# Designing a minibinder for a Brassicaceae malectin-like domain-containing protein

Target sequence: MAVSPLIKFFCLINAKTAMIPTNASQTLNLDWILNNITAQSYIYMHFAEIQNLEANQIREFNITYNGGLLWYDFFRPSKLSTTIIYNPRAVSSPDGKFNFTFTVTGNSSLPPLINGLEIYSLGFFTA

Starting minibinder: QLQIIIIFFAYSNGSDEERKRLLREAKKAKKKIAKRFKNSKKKAKLEIKEDDGKLMITLTLDIDF

All structures and binding effects here are computed predictions, not laboratory measurements.

## The first strand and its neighbors

Q: What happens with L2I and F9S? Binder L2 grazes target S121 and L122, while binder F9 hydrogen-bonds to target T17 and packs against M19, L30 and I114 through L117.

A: The pair is predicted to weaken binding, and no reliable pose emerges. Serine probably cannot fill the largely hydrophobic patch under F9, though L2I may contribute.

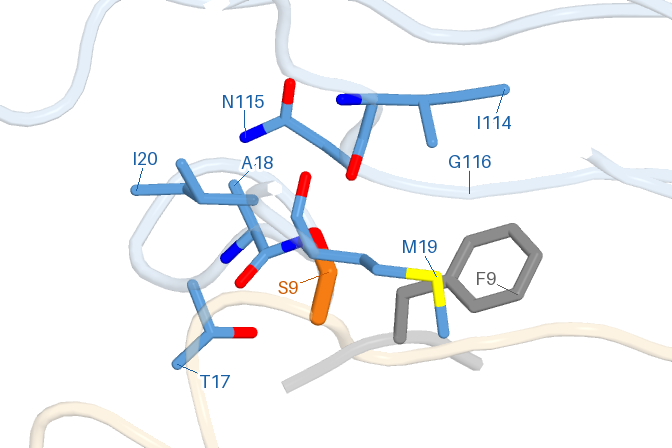
F9S laid onto the earlier pose near target T17, M19 and I114, with the old side chain gray, the new one orange and target residues blue. These views use one predicted model apiece and draw its polar contacts as dashes; the text counts only contacts that most of the models share.

Q: What about I7V with K54A? Binder I7 pairs backbones with target L117 and packs against it. K54, on the third strand, hydrogen-bonds to target T22 and the I20 backbone.

A: The mutations are predicted to be neutral. V7 keeps both interactions, A54 has no lasting contact, and binder R36 picks up target A2. The lysine's bonds look dispensable, and the starting design remains the current lead.

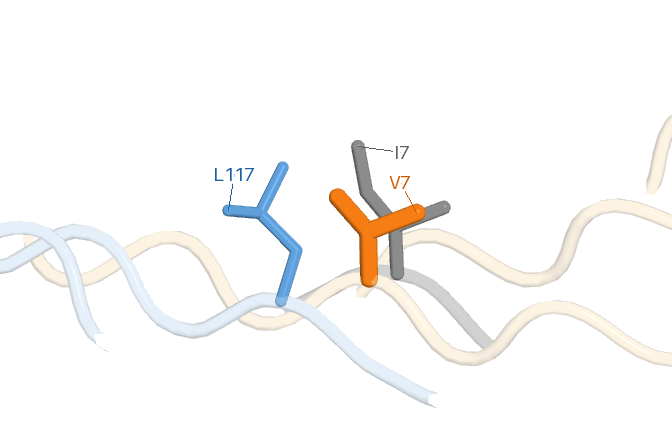
I7V beside target L117.

Q: How do I7P, Y11F and K32T fare? Binder I7 pairs with target L117, Y11 brushes target T17 and A18, and K32, on the helix, skims target F9.

A: Computed binding goes down, and the placement becomes uncertain. Proline is the natural suspect, since it lacks the backbone NH used in strand pairing.

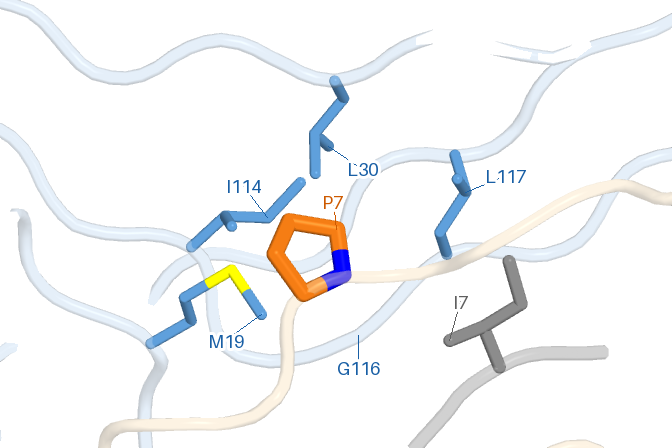
I7P laid onto the earlier pose near target L30, G116 and L117.

Q: What comes of I5T, F9P and K54R? Binder I5 pairs with and packs against target I119, F9 covers the patch around target M19, and K54 bonds to target I20 and T22.

A: This combination is predicted to be deleterious, with no trustworthy pose. Proline at position 9 plausibly distorts the strand as well as removing the large ring.

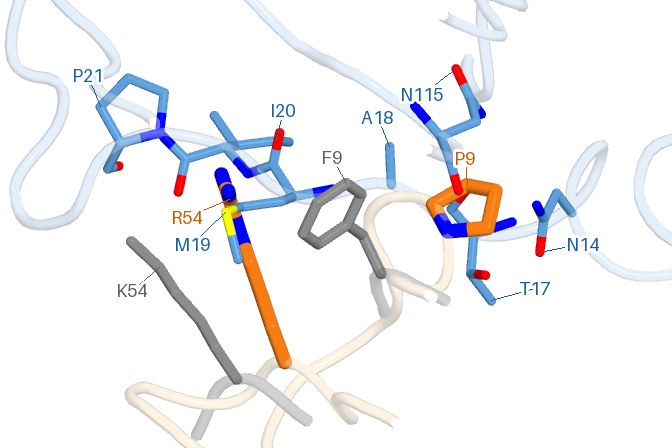
F9P and K54R laid onto the earlier pose near target T17, M19 and I20.

Q: And A10G with K54R? Binder A10 lightly touches target T17 and A18, and K54 bonds to target I20 and T22.

A: The modelled interface improves greatly, making this the current lead. The pose shifts: G10 only grazes target T17, R54 packs against target M19 and T22, and binder L22 leaves target T17. Glycine's flexibility may let the strand settle differently, but the contacts do not explain so large a gain or separate the two mutations.

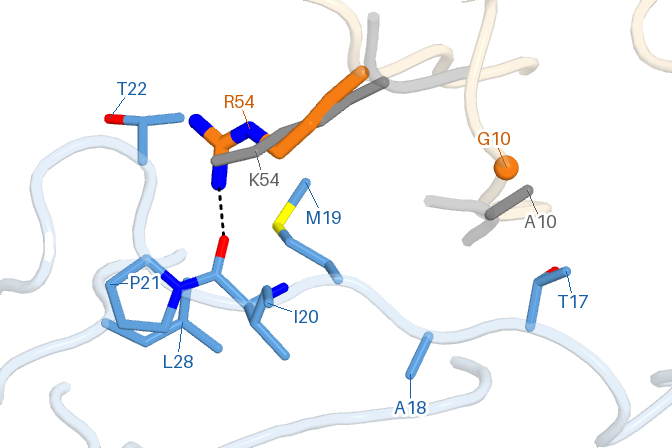
A10G and K54R near target T17, A18, M19 and T22.

## The strand pairing and the helix

Q: What do I4W and I5F do? Binder I4 rests on target Y120, and I5 pairs with target I119.

A: Computed binding drops sharply, and the binder cannot be placed with confidence. The rings may crowd the paired strands, and both mutations give up isoleucine's beta-branching, which favors a strand shape.

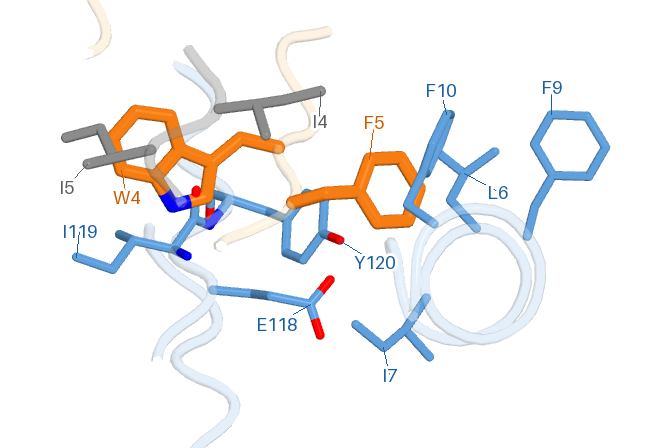
I4W and I5F laid onto the earlier pose near target F10, I119 and Y120.

Q: What is the effect of Q3F and R21K? Binder Q3 pairs backbones with target S121, and R21 reaches from the helix to hydrogen-bond with target T17.

A: They are predicted to weaken binding greatly, leaving no dependable pose. Phenylalanine might fit poorly, or the shorter lysine might miss the bond to T17.

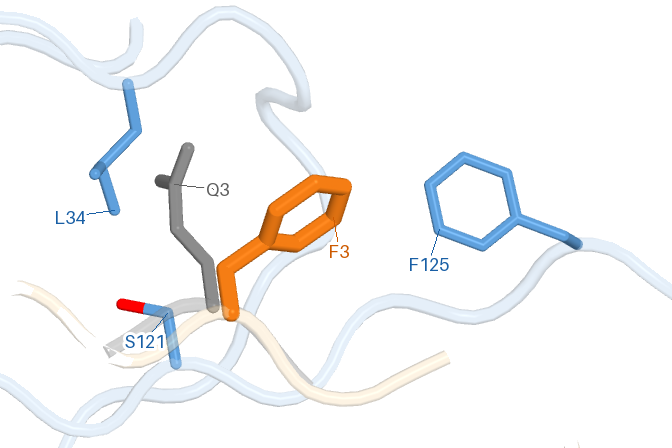
Q3F near target L34, S121 and F125.

Q: How about I7Y with E25W? Binder I7 lies against target L117, while E25, on the helix, just reaches target L12.

A: The modelled interface deteriorates badly, with no clear docking position. Position 7 accepts the smaller valine, so tyrosine may be too bulky, although the tryptophan could also interfere.

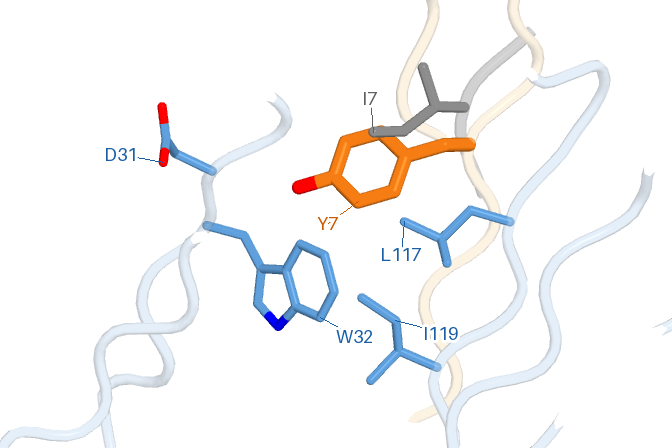
I7Y near target W32, L117 and I119.

Q: What follows from F9E, R21E and D52T? Binder F9 occupies the patch around target M19, R21 bonds to target T17, and D52, in a loop, packs against target T22.

A: The trio is predicted to be strongly deleterious, and no convincing pose remains. Burying glutamate among hydrophobic residues is probably costly, and reversing the charge at position 21 may add to that.

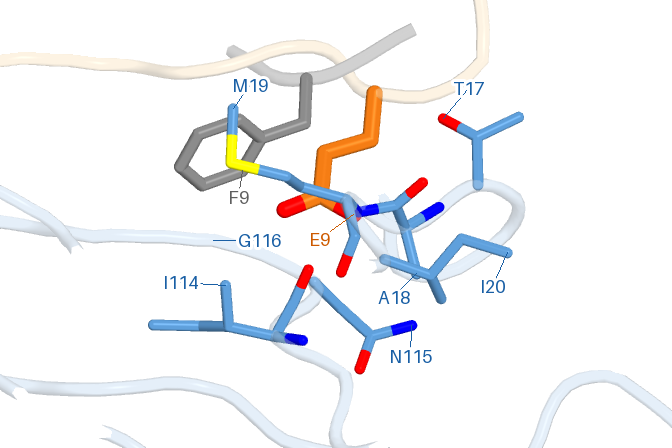
F9E laid onto the earlier pose near target M19, I114 and G116.

Q: What happens with I4V, I6E and Y11D? Binder I4 packs against target Y120, I6 against target I13 and E118, and Y11 hydrogen-bonds to the target A18 backbone.

A: Computed binding falls steeply, and the pose is unresolved. One likely problem is repulsion between binder E6 and target E118, though the other mutations may share the blame.

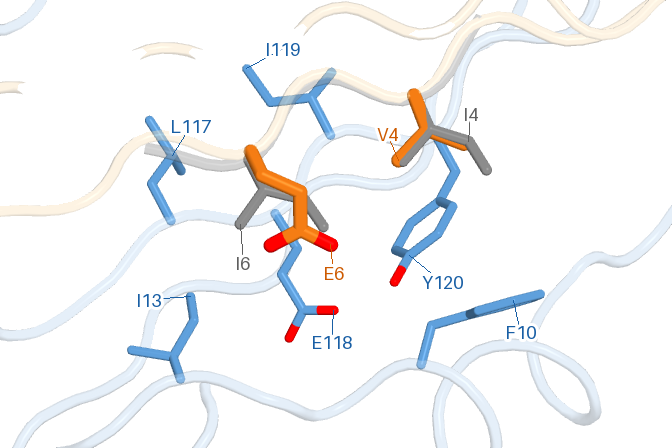
I6E and I4V laid onto the earlier pose near target I13, E118 and Y120.

## The strand ends and nearby loops

Q: How do Q1R and Q3I fare? Binder Q1 and Q3 pair backbones with target G123 and S121, respectively, and Q1 also packs against target F125.

A: Computed binding is essentially unchanged, so the current lead stays. The F125 contact disappears, but both backbone pairings survive, presumably because they do not need glutamine side chains.

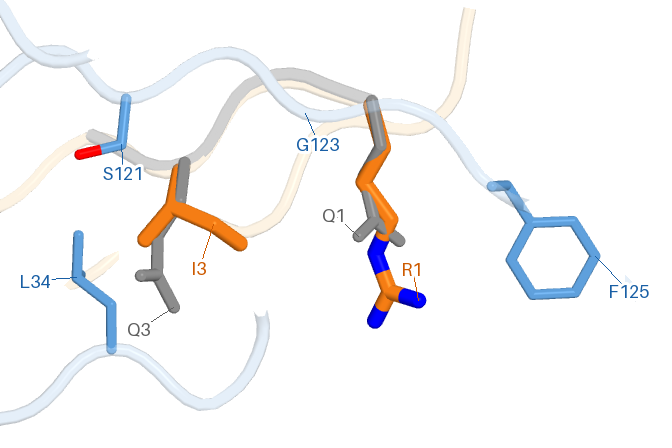
Q1R and Q3I near target S121, G123 and F125.

Q: What about Y11N with R54K? Binder Y11 bonds to the target A18 backbone, and R54 packs against target M19 and T22.

A: The pair is predicted to strengthen binding and becomes the current lead. N11 only brushes A18, K54 keeps the M19 contact, and binder I33 gains packing against target L12. Smaller side chains may let the helix sit closer, though the contacts offer no clear explanation. Arginine at 54 appears unnecessary for the earlier gain to persist.

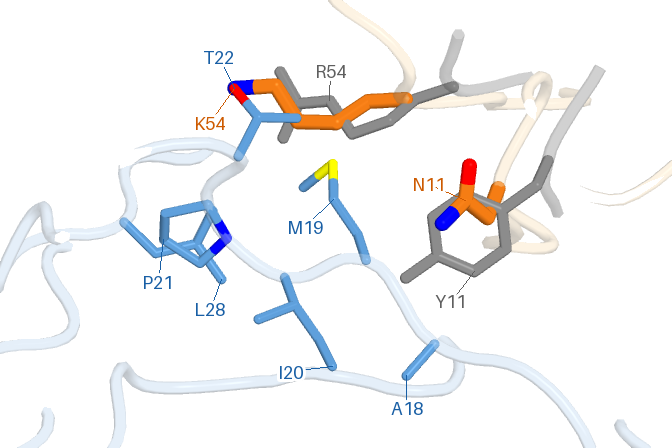
Y11N and R54K near target A18, M19 and T22.

Q: What do I5T, A34L and D64Y do? Binder I5 pairs with target I119, while A34 and D64 make no persistent target contact.

A: The set is predicted to be neutral and is not carried forward. T5 keeps the pairing and packing with I119, probably because threonine is also beta-branched. Binder L34 and Y64 still do not engage the target.

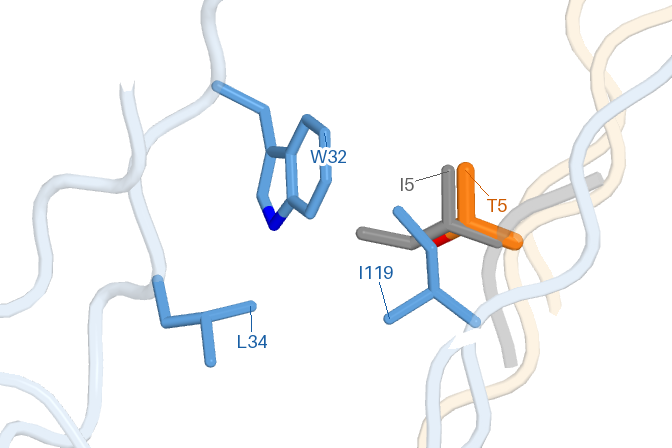
I5T near target W32, L34 and I119.

Q: And D52N with K54R? Binder D52 hydrogen-bonds to and packs against target T22, while K54 rests on target M19.

A: Computed binding holds about level, and the current lead stands. N52 only skims T22, R54 keeps M19, and binder I33 loses target L12. These lost contacts seem to matter little here.

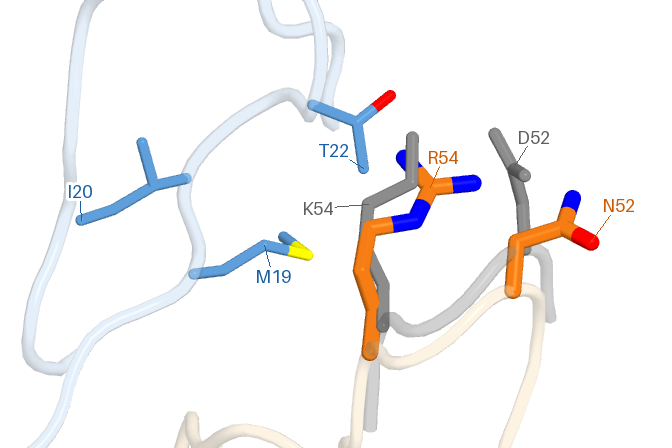
D52N and K54R near target M19, I20 and T22.

## The central strand and its flanks

Q: What comes of I5T, F9L and E25L? Binder I5 pairs with target I119, and E25 grazes target N14. Binder F9 bonds to target T17 and packs against A18, M19, L30 and I114 through L117.

A: Computed binding goes up, and this candidate becomes the current lead. T5 keeps its contacts, L9 gives up T17 and A18 but holds the rest of the patch, and L25 packs against N14. Binder L2 gains packing with target L122, N11 bonds to the target I20 backbone, and D52 adds a backbone bond to target T22. Because I5T also appears in a neutral candidate, the leucines are the likelier cause, perhaps through a snugger hydrophobic fit.

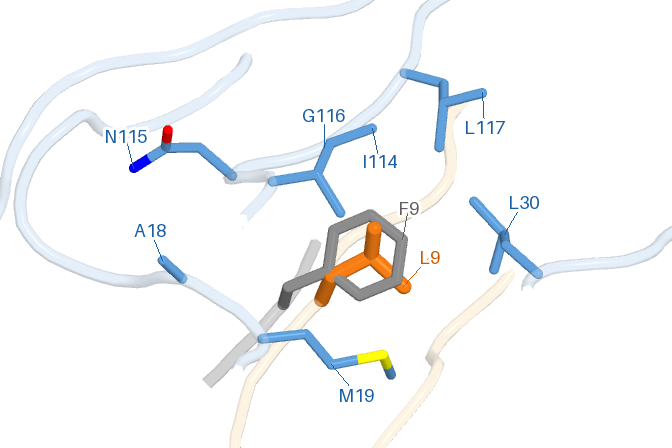
F9L near target M19, L30, I114 and L117.

Q: What is the effect of I4S and N11Y? Binder I4 packs against target Y120, and N11 bonds to the target I20 backbone.

A: The modelled interface deteriorates severely, and no credible pose is found. Serine likely sacrifices packing and strand stability. Tyrosine is accommodated at position 11 in earlier leads, but may fit this one less well.

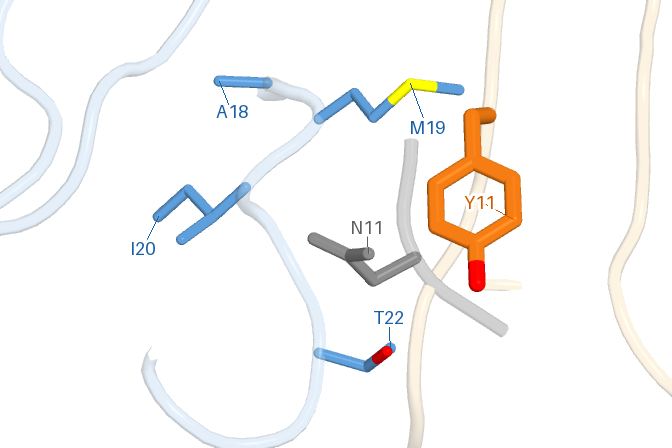
N11Y laid onto the earlier pose near target A18, M19 and I20.

## The whole interface

The best design carries I5T, F9L, A10G, Y11N and E25L, with position 54 back to lysine. It has a confidently modelled interface and is predicted to bind far better than the start.

Final minibinder: QLQITIIFLGNSNGSDEERKRLLRLAKKAKKKIAKRFKNSKKKAKLEIKEDDGKLMITLTLDIDF

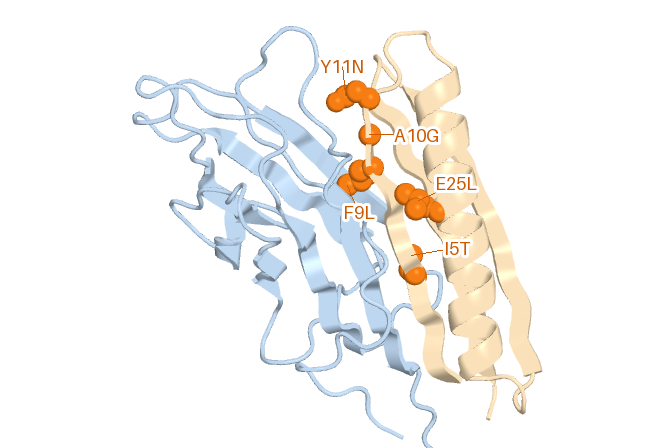
The final complex, with the target pale blue, the binder pale orange and side chains that differ from the start as orange spheres.

The predictions favor a binder strand whose positions 1, 3, 5 and 7 pair backbones with target G123, S121, I119 and L117. Positions 1 and 3 allow some variety, while 5 and 7 suit compact, beta-branched side chains. Isoleucines at 4 and 6 cover target Y120 and E118, and position 9 needs a sizeable hydrophobic residue, leucine or phenylalanine, against target M19, L30 and I114 through L117.

Beyond that, the best predicted design has glycine at 10 and asparagine at 11. Its helix offers R21 to target T17, L25 to target N14, and A29, I33 and R36 to the target loop spanning F9 to L12. Binder position 54 is forgiving.

The predictions argue against proline in the pairing strand, aromatic rings at 3, 4, 5 or 7, serine at 4 or 9, and glutamate at 6 or 9. Each of these appears only alongside other mutations, so the individual warnings remain inferences.